The target is probable DNA replication complex GINS protein PSF1 (gins1) from Dictyostelium discoideum.

Target sequence: MFTKTAIELIKELRGTDSIPHYNDTSIKATIDEMIALYEDLIKTITEHKEQKKEPFYLQHAITFHNSINRDKRCILAYLNERLNRIKEYRWSSGQSLLPDQLKERLSQNEIQFFSEYDKILTEYNSKVGLDLTIDPQPPKELYIEVRVIKELGEVVLNSGCTVNLNLNTTHFLKRSDITNLVKNGSLEHII

Starting antibody Fv, numbered sequentially along each chain: VH: QVQLVQSGAEVKKPGASVKVSCKAFGYTFTDYYLHWVRQAPGQGLEWVGWIYPKSGGTNYAQKFQGRVTMTRDTSISTAYMELSRLRSDDTAVYYCARLGDRYSSSGWYFDYWGQGTMVTVSS VL: DIQMTQSPSSVSASVGDRVTIACRASQSISNYLNWYQQRPGKAPQLLIYAASSLQSGVPSRFSGSGSGTDFTLTINSLQPEDFATYYCQQYYSTPYTFGGGTKLEIK

Here is the predicted structure of the unmutated complex.
């Protein structure tokens, strides 16, 4: 019974290859459920401590606690995956602007996130561009954030740079240097 | 299989209205923008507008503002375009097209098109 | 509105020729440009998205280039099935306007 709305948020993302419209209604409903579950949890603990009325109070308290945590994880997963898709758009498009139809799907905070992410990425590319001015790479083949999924150790990239790709570490690497590693599952593109 | 199936050809007199339907199969109808594009005989493609089926929100090209209405019925996965006060220069094939939106976001394009509906406006 | 200008309006070429079709936007659209092929009596089909990315299933003899305001579609080694009309289309902002089209005729 609990967490149904939160699970539907996750299903919405998995059911599309795109960034769906921000589901403010279901997020608010899930937060409202979490608040209600927290109140029920506190009531259950308080009544047991003072009055010892509920013979299965521990089972009820565990259920409320687990449901709150599941709702929390679902919301965070939903929001984080949306941000990763926004980051992937910025990297793959190479553009500082959102198309009208993509902007319409985003929350105001997500639009602001894109703007802040763009500012950070543009500043980084200016510094790297000065160092790489002899590299004829097009702008949309810029750096991506990747997580190391398979221990690779010390790797010499096509650019001649040496990096240490230890398991679960995160790196900001040129897409052209690591395309094969992303394709074979050694690196995961963080969007 | 994604498929868009449109209603049959229509012949109308000037001043009348026409309503073209576009039924979607093989995908979640409410997750994708549906666009309408027309093509007069021997002419190029002209964008008419879009509808977002989840919200029912619309956006129309200025040329059609006030004469076009786009609606949908989410229970049968069908979009509609109604064009009123028809003129002879509204004679065209009208297409519905789904706006593709791959997760990579590298290309926003019309990935599936209906077969087209010929609308002929003659006196 | 963003106006898209295609040239030439038609071209005649022989099988095996290289054909280049130009598209110019009235303002910068970055790389938000698609190329469609339309065979007579059929709906358009996507060839190229994001100015230069080849759609799955499209022969490698098709390529796109350009950014900003000037774009090209190139067909290397023209085949008989390439007889069609080609449209560019911007998706930078609504209305998503199309070029006037280029009819490719085989000699």

Every structure and binding outcome here is a computational prediction, not a measurement.

Q: The starting design has no reliable pose, so its contacts are unknown. Is heavy Y33R/Y52Q/Y103D with light Y96L bad news for binding?

A: No, the predicted news is neutral. The mutant fares just as poorly and still cannot be placed reliably, so the starting design stays.

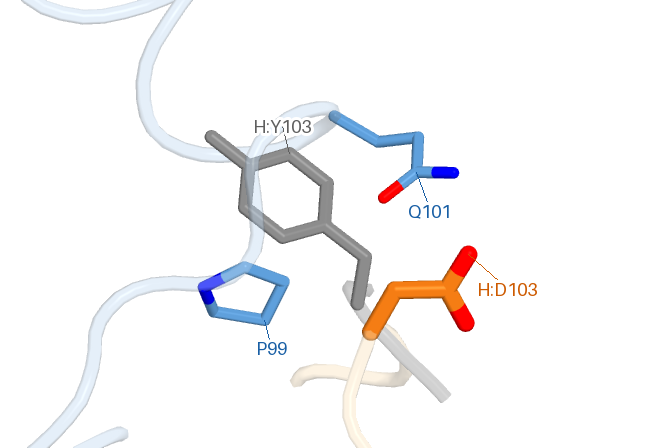
Heavy Y103D with target P99 and Q101, showing the old side chain in gray, the new in orange and the target in blue. Only one of the repeated predictions is pictured each time, with dashes for its possible hydrogen bonds; a bond that most other predictions lack is treated as absent in the text.

Q: Again with no known contacts to go on, does heavy Y33A/W50L/K54Y/S105I with light S52W improve recognition of the target?

A: No, predicted recognition is equally poor, and the pose remains uncertain. The swaps are dropped.

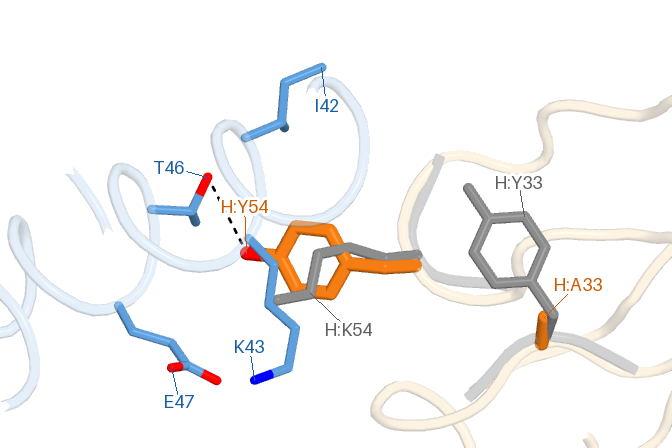
Heavy Y33A/K54Y with target I42, K43, T46 and E47.

Q: If heavy D31G/N59K/R102S/S104E/W108F were built, would it beat the starting design at binding?

A: Most likely yes, by a wide margin, and it becomes the best design so far. A clear pose emerges: heavy K59 forms a salt bridge with target E104, and heavy F108 rests against target P99, Q101 and L102. Heavy S102 grazes target D17 and S18, heavy E104 grazes target S92, and heavy G31 makes no lasting contact. Charge pairing and nonpolar packing plausibly help, but no swap can be credited alone.

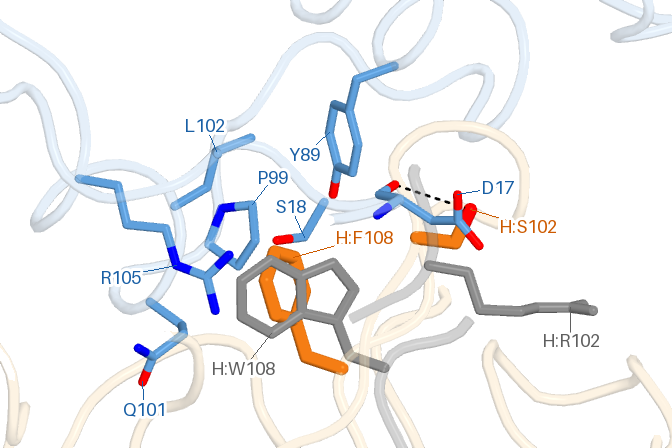
Heavy R102S/W108F with target D17, S18, P99, Q101 and L102.

Q: Heavy Y33 lies against target Q101 and R105, heavy S102 grazes target D17 and S18, and light Y96 hydrogen-bonds to target Q101. What is the expected outcome of heavy Y33Q/S102H with light Y96H?

A: Binding is likely much impaired, and the mutant is discarded. No dependable pose remains, perhaps because two tyrosines around target Q101 go at once.

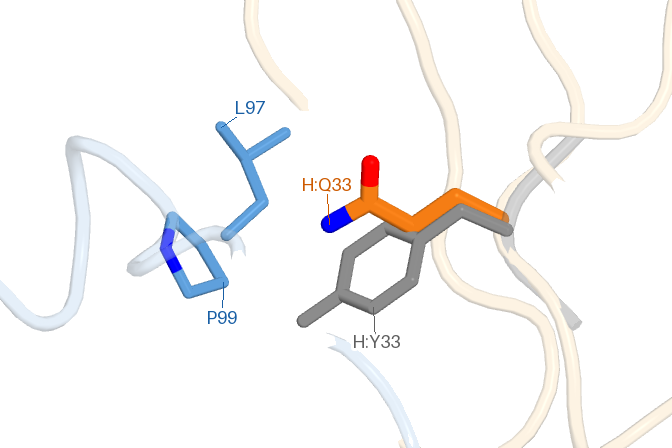
Heavy Y33Q with target L97 and P99.

Q: Heavy L34 has no stable contact, heavy K54 brushes target E12 and N23, and heavy E104 brushes target S92. Does heavy L34M/K54H/E104R favor or disfavor binding?

A: It favors predicted binding, and all three swaps are kept. Heavy R104 forms salt bridges with target D17 and E88, heavy H54 brushes target N23, and heavy M34 stays uninvolved. Heavy S102 also gains a hydrogen bond to target D17. Turning a negative charge positive beside two acids is a likely explanation, though that swap is not isolated.

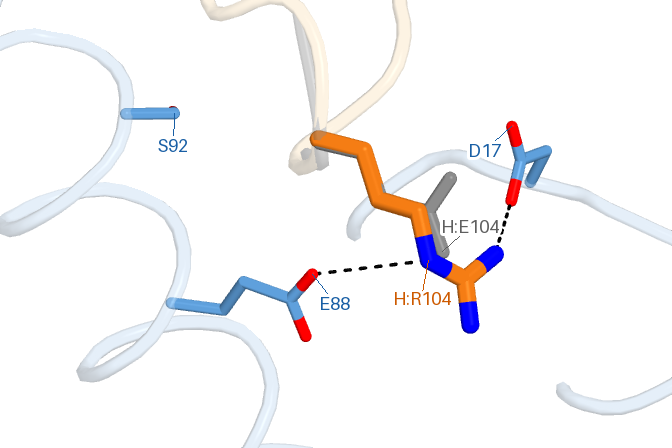
Heavy E104R with target D17, E88 and S92.

Q: Heavy H54 just reaches target N23, and heavy G57 holds no contact. Frankly, is heavy H54N/G57Y bad news for binding?

A: No, it is predicted to be neutral and is not kept. Heavy N54 skims target E12, and heavy Y57 leans on target H21, extra packing that brings no evident net benefit.

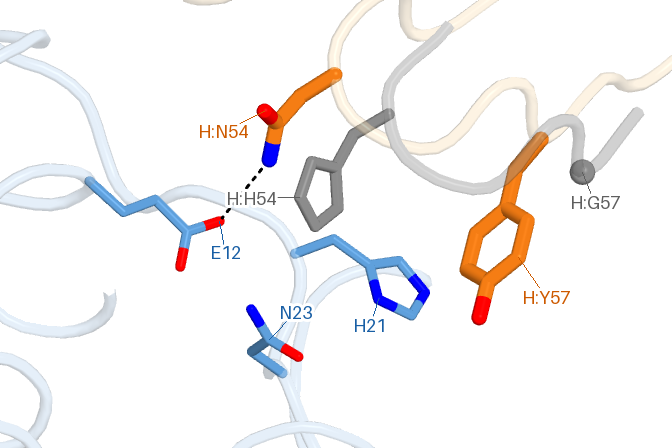
Heavy H54N/G57Y with target E12, H21 and N23.

Q: Heavy H54 still skims target N23, while light Q55 has no lasting contact. Does heavy H54N with light Q55E confer better recognition?

A: No, modelled recognition is about the same, so neither swap stays. Heavy N54 grazes target E12, and light E55 finds no partner. A new hydrogen bond from the heavy G31 backbone to target T16 may offset packing lost at target H21, Q101 and E104.

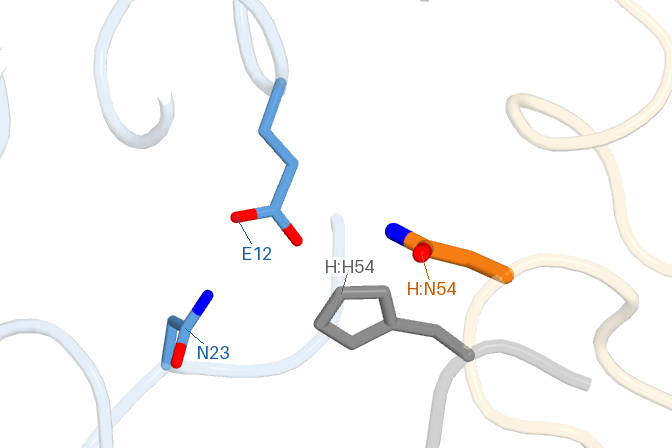
Heavy H54N with target E12 and N23.

Q: Heavy H54 and S105 lightly touch target N23 and S92, respectively. If built, would heavy H54N/S105N beat the best design so far?

A: Most likely yes, slightly, and both swaps carry forward. Heavy N54 has no stable contact, heavy N105 still only grazes target S92, and heavy K59 loses its packing against target E104. These contacts do not explain the gain.

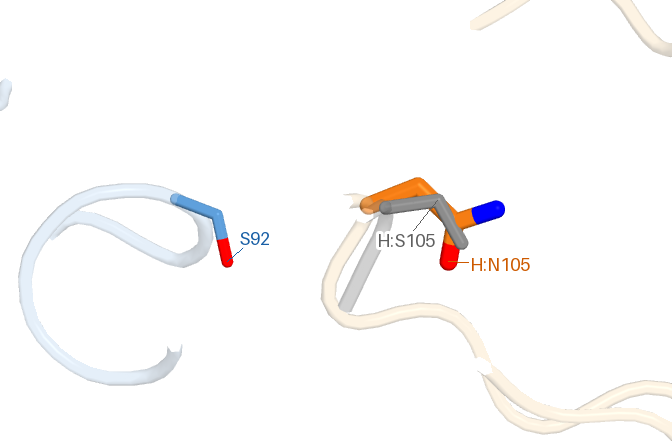
Heavy S105N with target S92.

Q: Heavy G57 has no target partner, and heavy N105 grazes target S92. What outcome is expected from heavy G57D/N105S?

A: Binding is likely impaired, so the swaps are dropped. Heavy D57 finds no partner and heavy S105 grazes the same serine, leaving the loss unexplained.

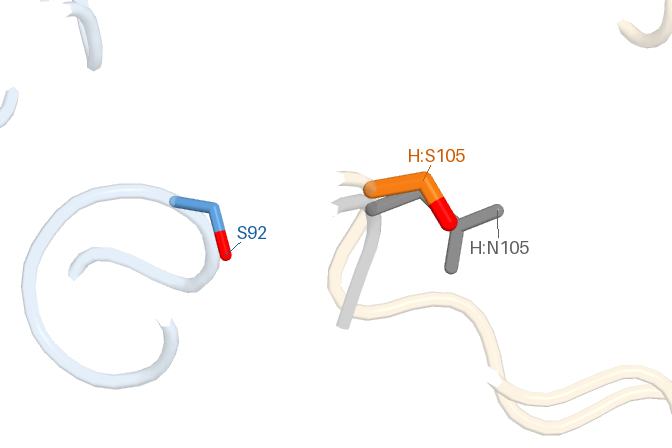
Heavy N105S with target S92.

Q: Light S28 and A50 make no lasting contact, while light Y96 hydrogen-bonds to target Q101. Does light S28D/A50R/Y96W favor or disfavor binding?

A: It is predicted to do neither and is set aside. Light R50 forms a salt bridge with target E188 and a hydrogen bond to the target S92 backbone, while light D28 stays uninvolved. Light W96, lacking the hydroxyl, only brushes target Q101. The heavy chain gains bonds to target T16 and S92 but loses contacts with target D17, S18 and Q101, so the changes may cancel.

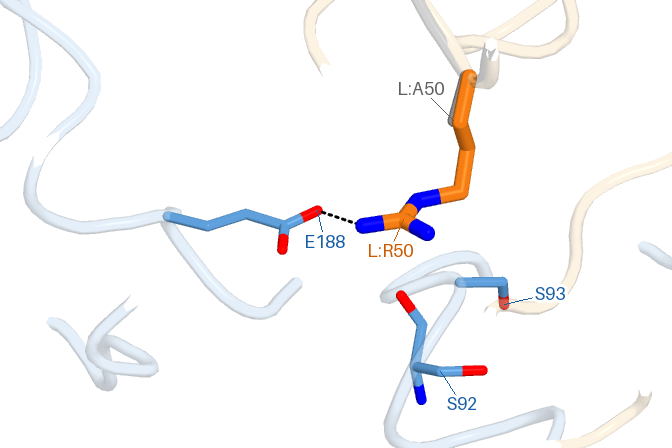
Light A50R with target S92, S93 and E188.

Q: Heavy N105 skims target S92, and light Y91 skims target P99. Is heavy N105S with light Y91H bad news for binding?

A: Yes, predicted binding suffers, and the mutant is dropped. Both new residues keep the same faint contacts, which offer no explanation.

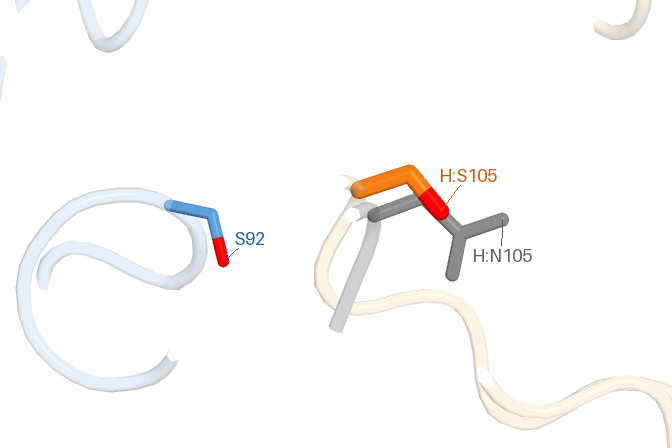
Heavy N105S with target S92.

Q: Heavy Y52 rests against target H21, and heavy N105 brushes target S92. Does heavy Y52H/N105S improve recognition?

A: No, computed recognition worsens sharply, and neither swap is kept. The pose becomes unreliable. A smaller, more polar ring may support target H21 less well, but heavy N105S could contribute too.

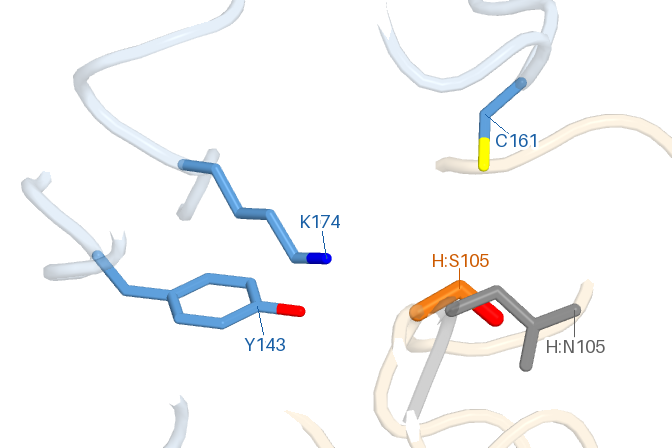
Heavy N105S with target Y143, C161 and K174.

Q: Heavy N105 grazes target S92, and heavy G107 has no stable contact. If built, would heavy N105S/G107A outbind the best design so far?

A: Probably not; it seems to fall short, with some doubt, and is dropped. Contacts at both positions are unchanged, yet the pose moves, possibly because alanine restricts the loop. Every mutant restoring heavy S105 appears to lose ground, which hints that asparagine is preferred, though each carries a second swap.

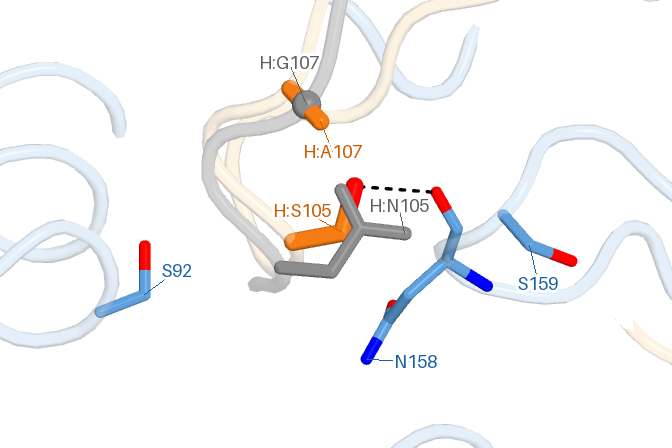
Heavy N105S/G107A with target S92, N158 and S159.

Q: Heavy L99 lies against target Q101, and heavy G100 has no lasting contact. What is the expected outcome of heavy L99Q/G100V?

A: Binding is likely much improved, and both swaps are kept. Heavy Q99 hydrogen-bonds to target Q101, while heavy V100 has no partner. As the pose shifts, heavy Y33 bonds to target H21, heavy Y103 meets target Y89, and the heavy S106 backbone bonds to target S92, while heavy Y33, S102 and F108 give up other contacts. An amide may suit the polar target glutamine better, and valine may stiffen the loop, but their shares cannot be separated.

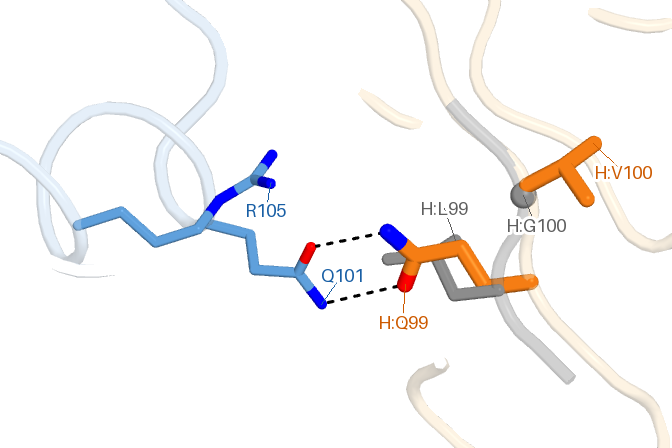
Heavy L99Q/G100V with target Q101 and R105.

Q: Heavy Q99 bonds to target Q101, heavy V100 has no partner, and heavy N105 skims target S92. Does heavy Q99L/V100G/N105E favor or disfavor binding?

A: It strongly disfavors predicted binding and is discarded. Heavy L99 trades the hydrogen bond for packing, heavy G100 stays uninvolved, and heavy E105 skims target S92. Some packing is gained elsewhere, but contacts with target Y89, S92 and S93 are lost. Undoing the previous pair probably matters, and the added acid may too.

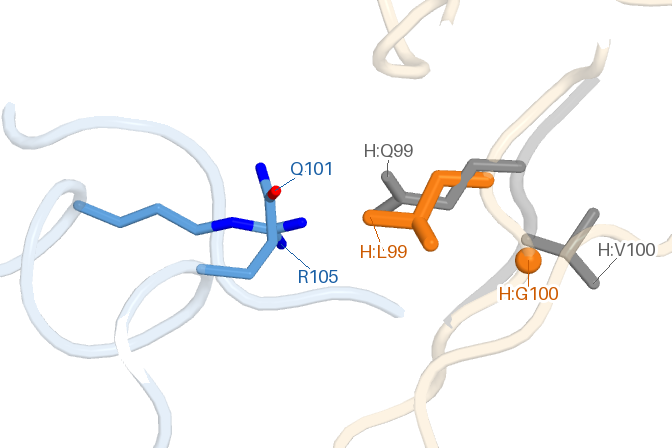
Heavy Q99L/V100G with target Q101 and R105.

Q: Heavy R104 forms a salt bridge with target D17. Plainly put, is heavy R104N bad news for binding?

A: Yes, predicted binding suffers badly, so arginine stays. This lone swap leaves no trustworthy pose, suggesting that a short, neutral amide cannot replace arginine's reach and charge.

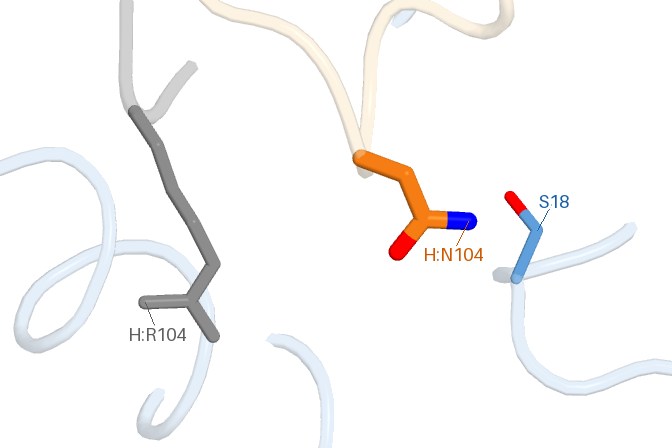
Heavy R104N with target S18.

The best design overall, predicted to bind far better than the start, carries heavy D31G/L34M/K54N/N59K/L99Q/G100V/R102S/S104R/S105N/W108F and an unchanged light chain: VH: QVQLVQSGAEVKKPGASVKVSCKAFGYTFTGYYMHWVRQAPGQGLEWVGWIYPNSGGTKYAQKFQGRVTMTRDTSISTAYMELSRLRSDDTAVYYCARQVDSYRNSGFYFDYWGQGTMVTVSS VL: DIQMTQSPSSVSASVGDRVTIACRASQSISNYLNWYQQRPGKAPQLLIYAASSLQSGVPSRFSGSGSGTDFTLTINSLQPEDFATYYCQQYYSTPYTFGGGTKLEIK

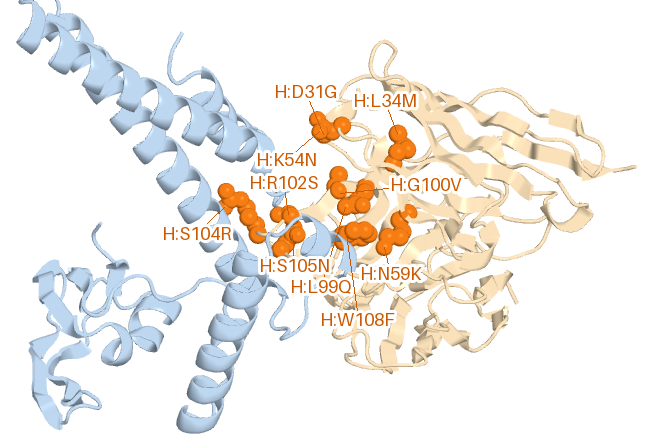
The final complex, with the target pale blue, the binder pale orange and side chains that differ from the start as orange spheres.

The predictions favor matched charges: arginine at heavy 104 facing target D17, the only choice tested alone, plus heavy K59 facing target E104 and heavy D101 facing target R105. They favor a hydrogen-bonding glutamine at heavy 99 beside target Q101, together with heavy V100, and probably asparagine at heavy 105.

Aromatic rings supply much of the modelled packing: heavy Y33 and Y52 against target H21, heavy F108 against target Q101, and heavy Y103 between the target's D17–I19 loop and its helical R85, E88 and Y89. Small, polar heavy S106 fits against target Y89, S92 and S93. Polar and aromatic light residues 30–32, 92–94 and 96 cover the target from S93 to D100.

The predictions argue against removing the positive charge at heavy 104 or reverting heavy 99 and 100. Less directly, they warn against replacing heavy Y33, heavy Y52 or light Y96 with smaller polar residues. Added contacts at heavy 57 or light 50 bring no predicted net gain in the combinations tried.